# An antibody Fv against a yeast cyclin domain

We start with an antibody Fv that sits against a helical face of its target, the N-terminal cyclin domain of the RNA polymerase II holoenzyme cyclin-like subunit from Saccharomyces cerevisiae.

Here is the target: DSKQNGIEQSITKNIPITHRDLHYDKDYNLRIYCYFLIMKLGRRLNIRQYALATAHIYLSRFLIKASVREINLYMLVTTCVYLACKVEECPQYIRTLVSEARTLWPEFIPPDPTKVTEFEFYLLEELESYLI

And the starting design: VH: QVQLVQSGAEVKKPGASVKVSCKASGYDFTKYTIHWVRQAPGQGLEWMGRININFNLIKYAPRLQDRVTMTRDTSTSTVYMELSSLRSEDTAVYYCARSSSPRSYGMDVWGQGTTVTVSS VL: DVVMTQSPLSLPVTLGQPASISCKSSQSLPPSRGFSELNWFQQRPGQSPRRLIYKISNRASGVPDRFSGSGSGTDFTLKISRVEAEDVGVYYCMQSRLLRATFGQGTRLEIK

Predicted starting complex, target first:
Amino acid sequence: DSKQNGIEQSITKNIPITHRDLHYDKDYNLRIYCYFLIMKLGRRLNIRQYALATAHIYLSRFLIKASVREINLYMLVTTCVYLACKVEECPQYIRTLVSEARTLWPEFIPPDPTKVTEFEFYLLEELESYLI
Amino acid sequence: QVQLVQSGAEVKKPGASVKVSCKASGYDFTKYTIHWVRQAPGQGLEWMGRININFNLIKYAPRLQDRVTMTRDTSTSTVYMELSSLRSEDTAVYYCARSSSPRSYGMDVWGQGTTVTVSS
Amino acid sequence: DVVMTQSPLSLPVTLGQPASISCKSSQSLPPSRGFSELNWFQQRPGQSPRRLIYKISNRASGVPDRFSGSGSGTDFTLKISRVEAEDVGVYYCMQSRLLRATFGQGTRLEIK
Repeated sequence: DSKQNGIEQSITKNIPITHRDLHYDKDYNLRIYCYFLIMKLGRRLNIRQYALATAHIYLSRFLIKASVREINLYMLVTTCVYLACKVEECPQYIRTLVSEARTLWPEFIPPDPTKVTEFEFYLLEELESYLI
Repeated sequence: QVQLVQSGAEVKKPGASVKVSCKASGYDFTKYTIHWVRQAPGQGLEWMGRININFNLIKYAPRLQDRVTMTRDTSTSTVYMELSSLRSEDTAVYYCARSSSPRSYGMDVWGQGTTVTVSS
Repeated sequence: DVVMTQSPLSLPVTLGQPASISCKSSQSLPPSRGFSELNWFQQRPGQSPRRLIYKISNRASGVPDRFSGSGSGTDFTLKISRVEAEDVGVYYCMQSRLLRATFGQGTRLEIK
């Protein structure tokens, strides 16, 4: 428990997330960090592991393909969890999802839940290009 | 009133670059996507790409992706399109156009157009 | 890429008569997340393009009801029930499926 908490603090301390060039396919620490973010939100919402695994796949596909120099990673995580839960037939109420994400990341998650559905539009378009 | 106002006409030589601006007013700039569309003389419309302002999500037309760069400046409500390594076939009117909603790729408001002429 | 093919490319019409413009896509345009991605634009001489129809059949704000759109799959149509002098210009269909937009070649509508 304390050893795992120490690892989390070390990873978080060494990654300046908001201004970072994202190289998901080459950056092992970014992959671990994204996994922790997904698990943090999933735990608060009691989301089943298979839905969280799906969310991580969506996040991975988006970050590999996107030419993005600056991204709100916490919005991306939140939106991937939202979509994954719908796809895995265990949907979350969007207001509940946003409320829990804001509790974890108040600086990065806007209170307006339509921001998640706006981001979802672009996430789906990117994911659909992989499915073709 | 929703408006997109573009920078003035440009004359360039082959091999140069051009950067066209598109200044938005009358709406919440950050909520919409801006498209760039060009039209060579006597020709049809060609989509060049889009940039979502809020999320900085960019997609380029494959034919142009090696030469086009789109950026935005939220402090001035301005989008920029830069096209490098210009050729004579890049002579065209360049338009910016706003999406119809945050979750739409429609183009309901268009700029006035910027004529770029590439000649030796 | 999805290729959009318009016909006819030139459309001379007598004032007050109907006009019809066809647009065919190289791939079926099924609804993505519950909507269709086919739009129609009008470009009057010397002006920027103007949206007429979105999502196959919905008229944009300020567009007269003499304009209508229809179609599905690969075949789409723009109709003008009664052509007026102000309708002169070039009409484009556009699809925006698969993260990229493509336009048809355009149809030049002229008054005979």

Numbering is sequential along each chain, and binder residues are marked VH or VL. The second and third VH loops cover the target's Phe121 and Tyr122, aromatic rings surrounded by glutamates, while the VL loops reach toward its Glu128. Every statement about binding rests on a computed assessment of a predicted structure, with nothing measured.

## Around the target's aromatic pair

Our first variant changes VH Phe55 to Met and VH Arg103 to Thr. The phenylalanine rests against target Glu118, Phe119 and Tyr122; the arginine hydrogen-bonds to target Thr117 and lies along Glu118 and Phe121. The variant scores below the start, which remains the parent sequence. No reliable binding arrangement emerges, so contacts cannot explain the loss.

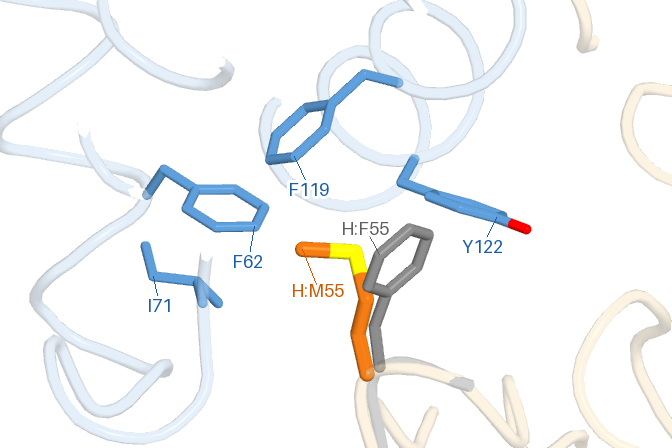
VH Phe55 to Met near target Phe119 and Tyr122, with the old binder overlaid on the new pose, the old side chain gray, the new orange and target residues blue. Dashes in these pictures mark polar contacts in a single prediction; a bond that most other predictions lack is treated as absent in the text.

Next come VH Lys31 to Glu, VH Asn52 to Ile and VL Arg33 to Phe. On the target, the lysine grazes Lys115, the asparagine hydrogen-bonds to Tyr122, and the arginine touches Leu124 and pairs with Glu128. Predicted binding is weaker. Lost polar partnerships may contribute, but the pose is too uncertain to tell.

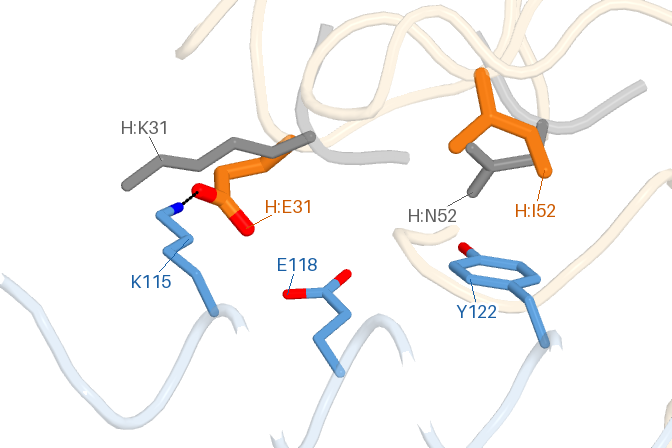
VH Lys31 to Glu and VH Asn52 to Ile, with target Lys115, Glu118 and Tyr122.

Now take VH Arg103 to Thr alone, replacing the side chain that meets target Thr117, Glu118 and Phe121. This scores above the start and becomes the parent sequence. Threonine only brushes target Phe121, while VL Leu98 gains contact with target Glu128. Perhaps accommodating the long, charged arginine costs more than its contacts repay. The result also points to the methionine as the first variant's problem.

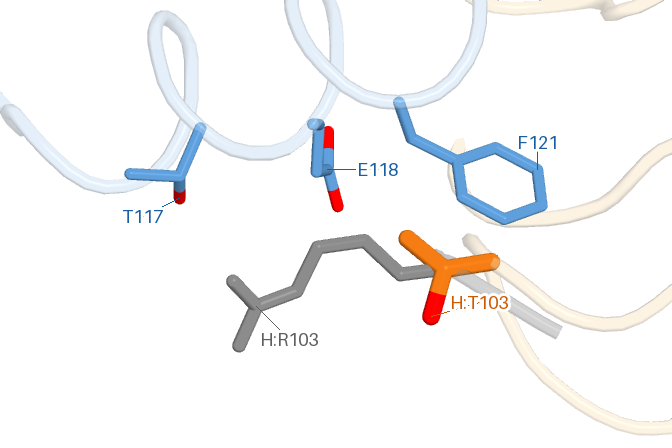
VH Arg103 to Thr, with target Thr117, Glu118 and Phe121.

We then change VH Tyr105 to Trp and VL Phe35 to Asn. Both old rings touch target Phe121; the tyrosine also hydrogen-bonds to target Glu125, and the phenylalanine meets target Leu124. The variant scores about level with the parent sequence, which stays. Tryptophan keeps the hydrogen bond, and asparagine still touches Phe121. The Fv shifts, gaining salt bridges to target Glu120 and Glu128 but losing some packing, plausibly an even trade.

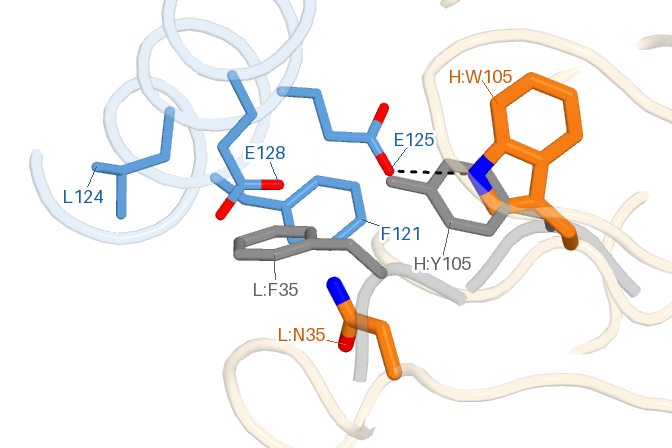
VL Phe35 to Asn and VH Tyr105 to Trp, with target Phe121, Leu124, Glu125 and Glu128.

Consider VH Asn52 to Met, VH Thr103 to Tyr and VL Leu98 to Asp. The outgoing residues respectively hydrogen-bond to target Tyr122, skim Phe121 and lean on Glu128. The combination is computed to be strongly unfavorable, with no dependable pose. Aspartate may repel target Glu128, or the larger side chains may crowd the aromatic pair.

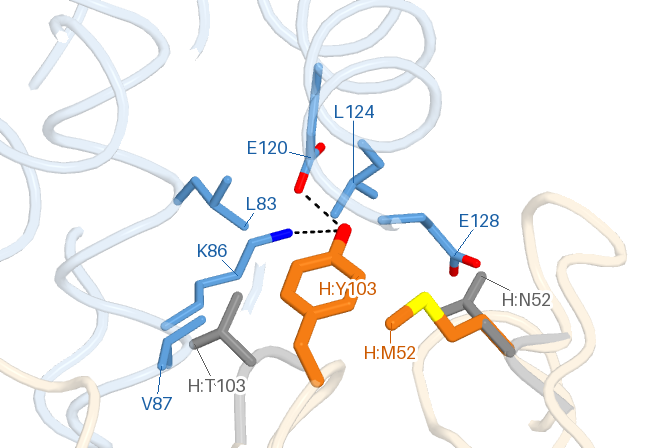
VH Thr103 to Tyr and VH Asn52 to Met, old binder overlaid on the new pose, with target Leu83, Lys86, Val87, Glu120, Leu124 and Glu128.

## The second VH loop and its neighbors

Here the replacements are VH Lys59 to His and VL Arg100 to Glu. The lysine forms a salt bridge with target Glu126; the arginine has no consistent target partner. This variant scores far below the parent sequence. Its placement is uncertain, but both changes make the binder less positive, which may suit this acidic patch poorly.

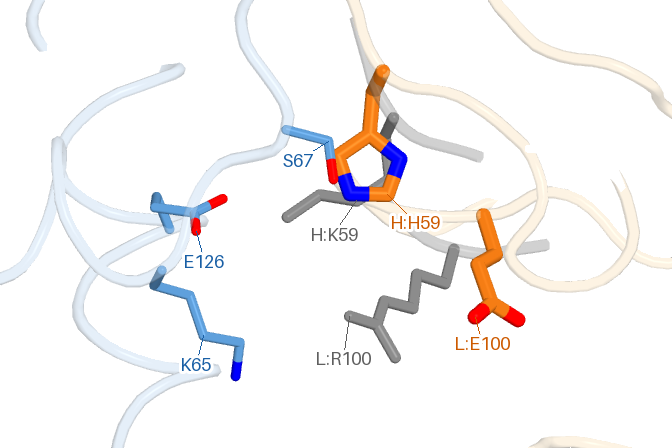
VH Lys59 to His and VL Arg100 to Glu, with target Lys65, Ser67 and Glu126.

What about VH Thr103 to Gly with VL Phe35 to Tyr? The threonine just reaches target Phe121, while the phenylalanine sits against that ring and target Leu124. The pair is predicted to bind more weakly. Glycine might loosen its loop, or the added hydroxyl might fit badly; without a trustworthy pose, we cannot say.

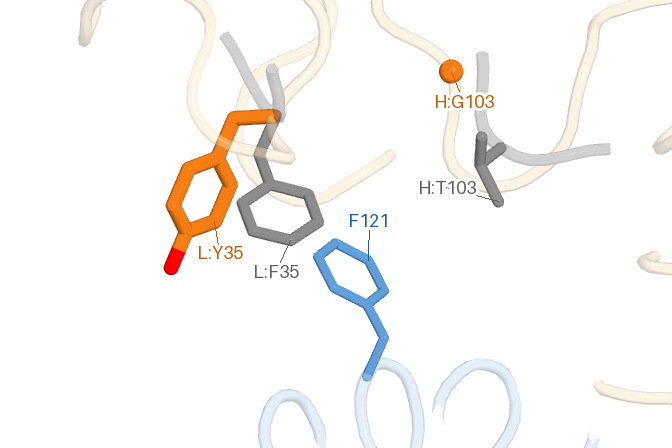
VL Phe35 to Tyr and VH Thr103 to Gly near target Phe121, old binder overlaid on the new pose.

Now a single replacement, VH Phe55 to Val, where the ring meets target Glu118, Phe119 and Tyr122. Predicted binding is much weaker, and no convincing pose remains. Valine is hydrophobic too, but probably too short to cover the same surface.

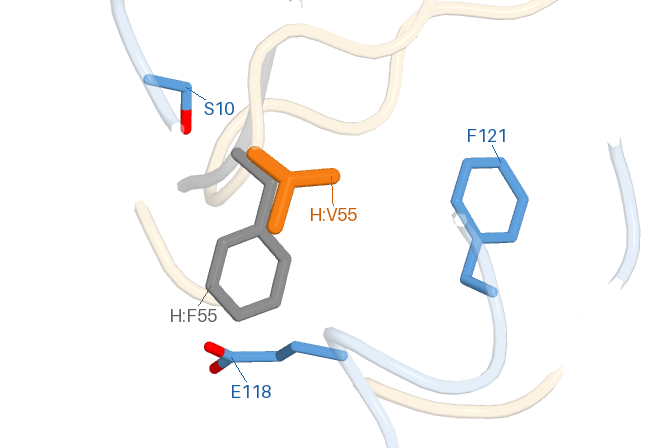
VH Phe55 to Val, old binder overlaid on the new pose, with target Ser10, Glu118 and Phe121.

The next variant combines VH Asn54 to Glu, VH Thr103 to Leu and VL Leu99 to Gly. On the target, the asparagine grazes Lys115 and Glu118, the threonine brushes Phe121, and the leucine rests on Tyr122 and Glu125. The set is computed to be favorable, and all three carry forward. VH Glu54 forms a salt bridge with target Lys115, despite the nearby negative Glu118. VH Leu103 settles against target Glu118 and Phe121, while the glycine hardly reaches target Glu125. The new charge pair and hydrophobic contact may outweigh the packing surrendered.

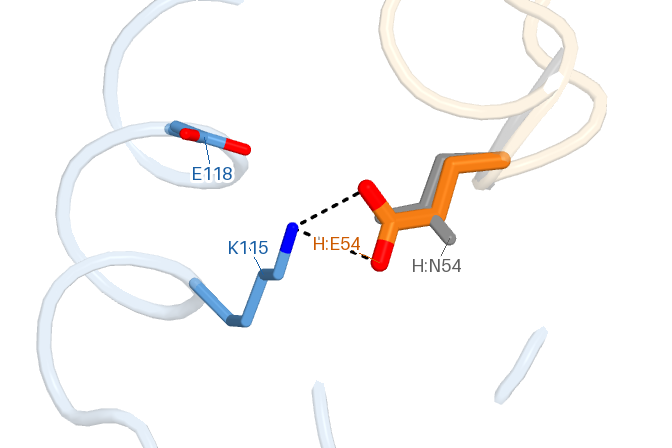
VH Asn54 to Glu, with target Lys115 and Glu118.

From there we make VH Asn52 to Val, VL Pro30 to Leu and VL Pro31 to Asp. The asparagine touches and hydrogen-bonds to target Tyr122; neither proline consistently meets the target. This variant scores far above the parent sequence and replaces it. Valine keeps contact with Tyr122, although that ring loses its hydrogen bonds to this position and VH Thr33. VL Ser32 now hydrogen-bonds to target Glu128 as VL Arg33 releases it, and VH Lys59 pairs with target Glu125. VL Leu30 has no steady partner, and VL Asp31 sits near the like-charged target Glu128. A nonpolar neighbor for Tyr122 or a rearranged VL loop could explain the gain, and we cannot separate them.

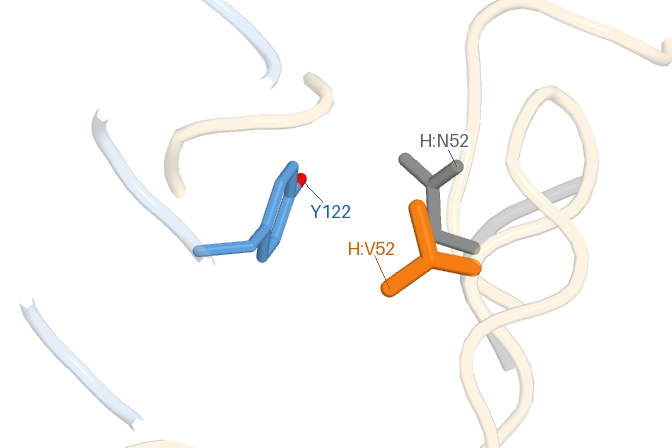
VH Asn52 to Val, with target Tyr122.

Then come VH Leu57 to Phe and VH Pro102 to Val. The leucine lies against target Phe62 and Tyr122, and the proline currently has no stable contact. Predicted binding is essentially unchanged, so the parent sequence stays. Phenylalanine additionally reaches target Ile71 and Phe119, and valine meets target Glu118 and Tyr122. Target Glu70 trades a hydrogen bond from VH Asn56 for a salt bridge with VH Arg72. These contacts do not explain why the extra packing earns nothing.

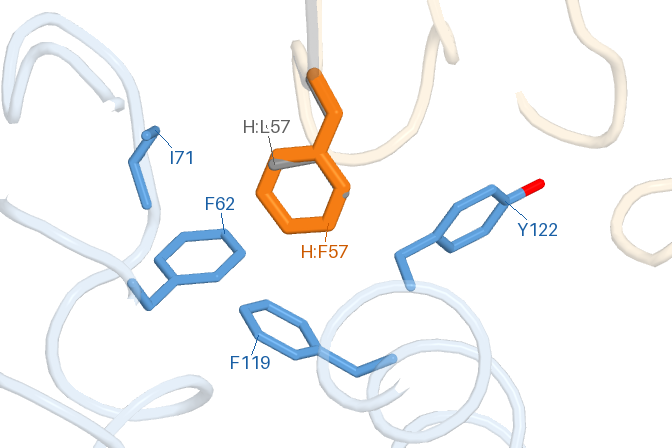
VH Leu57 to Phe, with target Phe62, Ile71, Phe119 and Tyr122.

## The charged edges

We turn to VH Lys31 to Arg with VL Phe35 to Asn. The lysine has no regular target partner, and the phenylalanine touches target Phe121. The variant is predicted to bind more tightly and becomes the parent sequence. Arginine forms a salt bridge with target Glu118, though close to Lys115. The asparagine makes no steady contact, VL Asp31 no longer crowds target Glu128, and VH Lys59 releases target Glu125. The new bridge and reduced repulsion at Glu128 may both help.

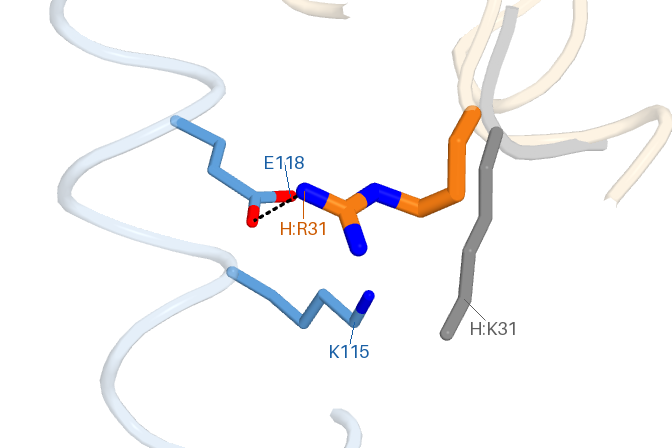
VH Lys31 to Arg, with target Lys115 and Glu118.

Now take VH Val52 to Asn, VH Leu103 to Arg and VL Leu98 to Arg. On the target, the valine touches Tyr122, the VH leucine spans Phe121 and Tyr122, and the VL leucine lies along Glu125, Glu128 and Ser129. The result scores far below the parent sequence. Asparagine regains its hydrogen bond and VL Arg98 makes one to target Ser129, but VH Arg103 retains only target Phe121, and VH Leu57 leaves target Phe62. Polar bonds apparently fail to repay the lost hydrophobic packing.

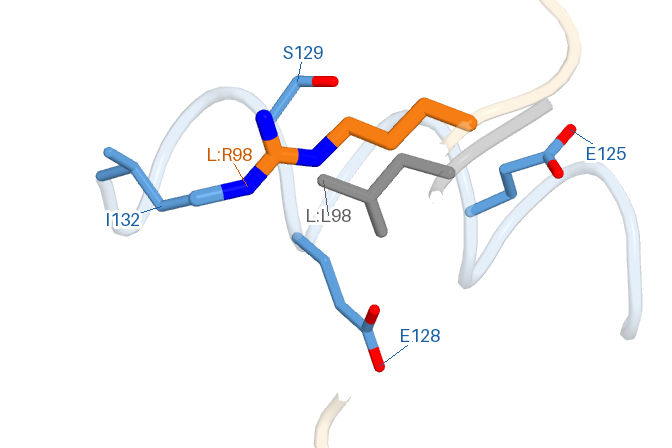
VL Leu98 to Arg, with target Glu125, Glu128, Ser129 and Ile132.

Another variant makes VH Leu103 to Gly, VL Leu30 to Val and VL Leu98 to Arg. These leucines respectively cover the target's aromatic pair, lack a steady partner, and meet target Glu125, Glu128 and Ser129. Together the replacements are computed to be unfavorable. Arginine hydrogen-bonds to target Ser129 and the Glu128 backbone, but glycine scarcely reaches the rings. As in the previous variant, contacts with target Phe62 and Glu70 disappear, suggesting that their shared arginine may unsettle the Fv.

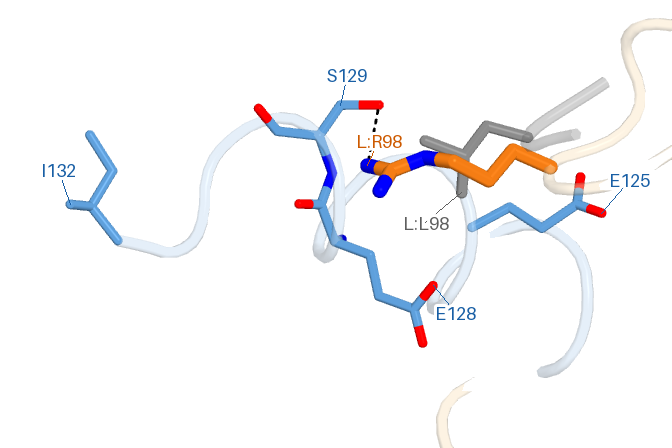
VL Leu98 to Arg in this variant, with target Glu125, Glu128, Ser129 and Ile132.

## The interface as a whole

The best design scores far above the start. In VH it carries Lys31 to Arg, Asn52 to Val, Asn54 to Glu and Arg103 to Leu; in VL, Pro30 to Leu, Pro31 to Asp, Phe35 to Asn and Leu99 to Gly.

Its sequence is: VH: QVQLVQSGAEVKKPGASVKVSCKASGYDFTRYTIHWVRQAPGQGLEWMGRIVIEFNLIKYAPRLQDRVTMTRDTSTSTVYMELSSLRSEDTAVYYCARSSSPLSYGMDVWGQGTTVTVSS VL: DVVMTQSPLSLPVTLGQPASISCKSSQSLLDSRGNSELNWFQQRPGQSPRRLIYKISNRASGVPDRFSGSGSGTDFTLKISRVEAEDVGVYYCMQSRLGRATFGQGTRLEIK

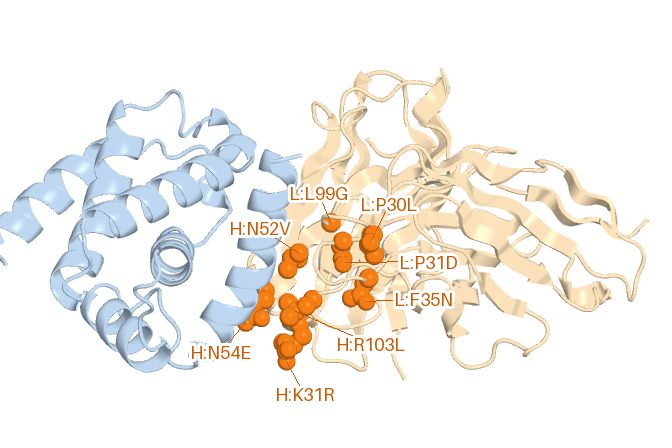
The final complex, with the target pale blue, the binder pale orange and side chains that differ from the start as orange spheres.

So what does this target want? The predictions favor a hydrophobic center over its Phe121 and Tyr122: a phenylalanine ring at VH 55, supported by VH Val52, Leu57 and Leu103. Around it they favor complementary polar partners, with VH Arg31 meeting target Glu118, VH Glu54 meeting Lys115, VH Arg50 and Tyr105 meeting Glu125, VH Lys59 meeting Glu126, and VL Arg97 meeting Glu128.

The clearest things to avoid, judging by single replacements, are a smaller side chain at VH 55 and arginine at VH 103. Combined replacements also cast doubt on glycine at VH 103, either charge at VL 98, and removing the positive charges at VH 59 and VL 100 together.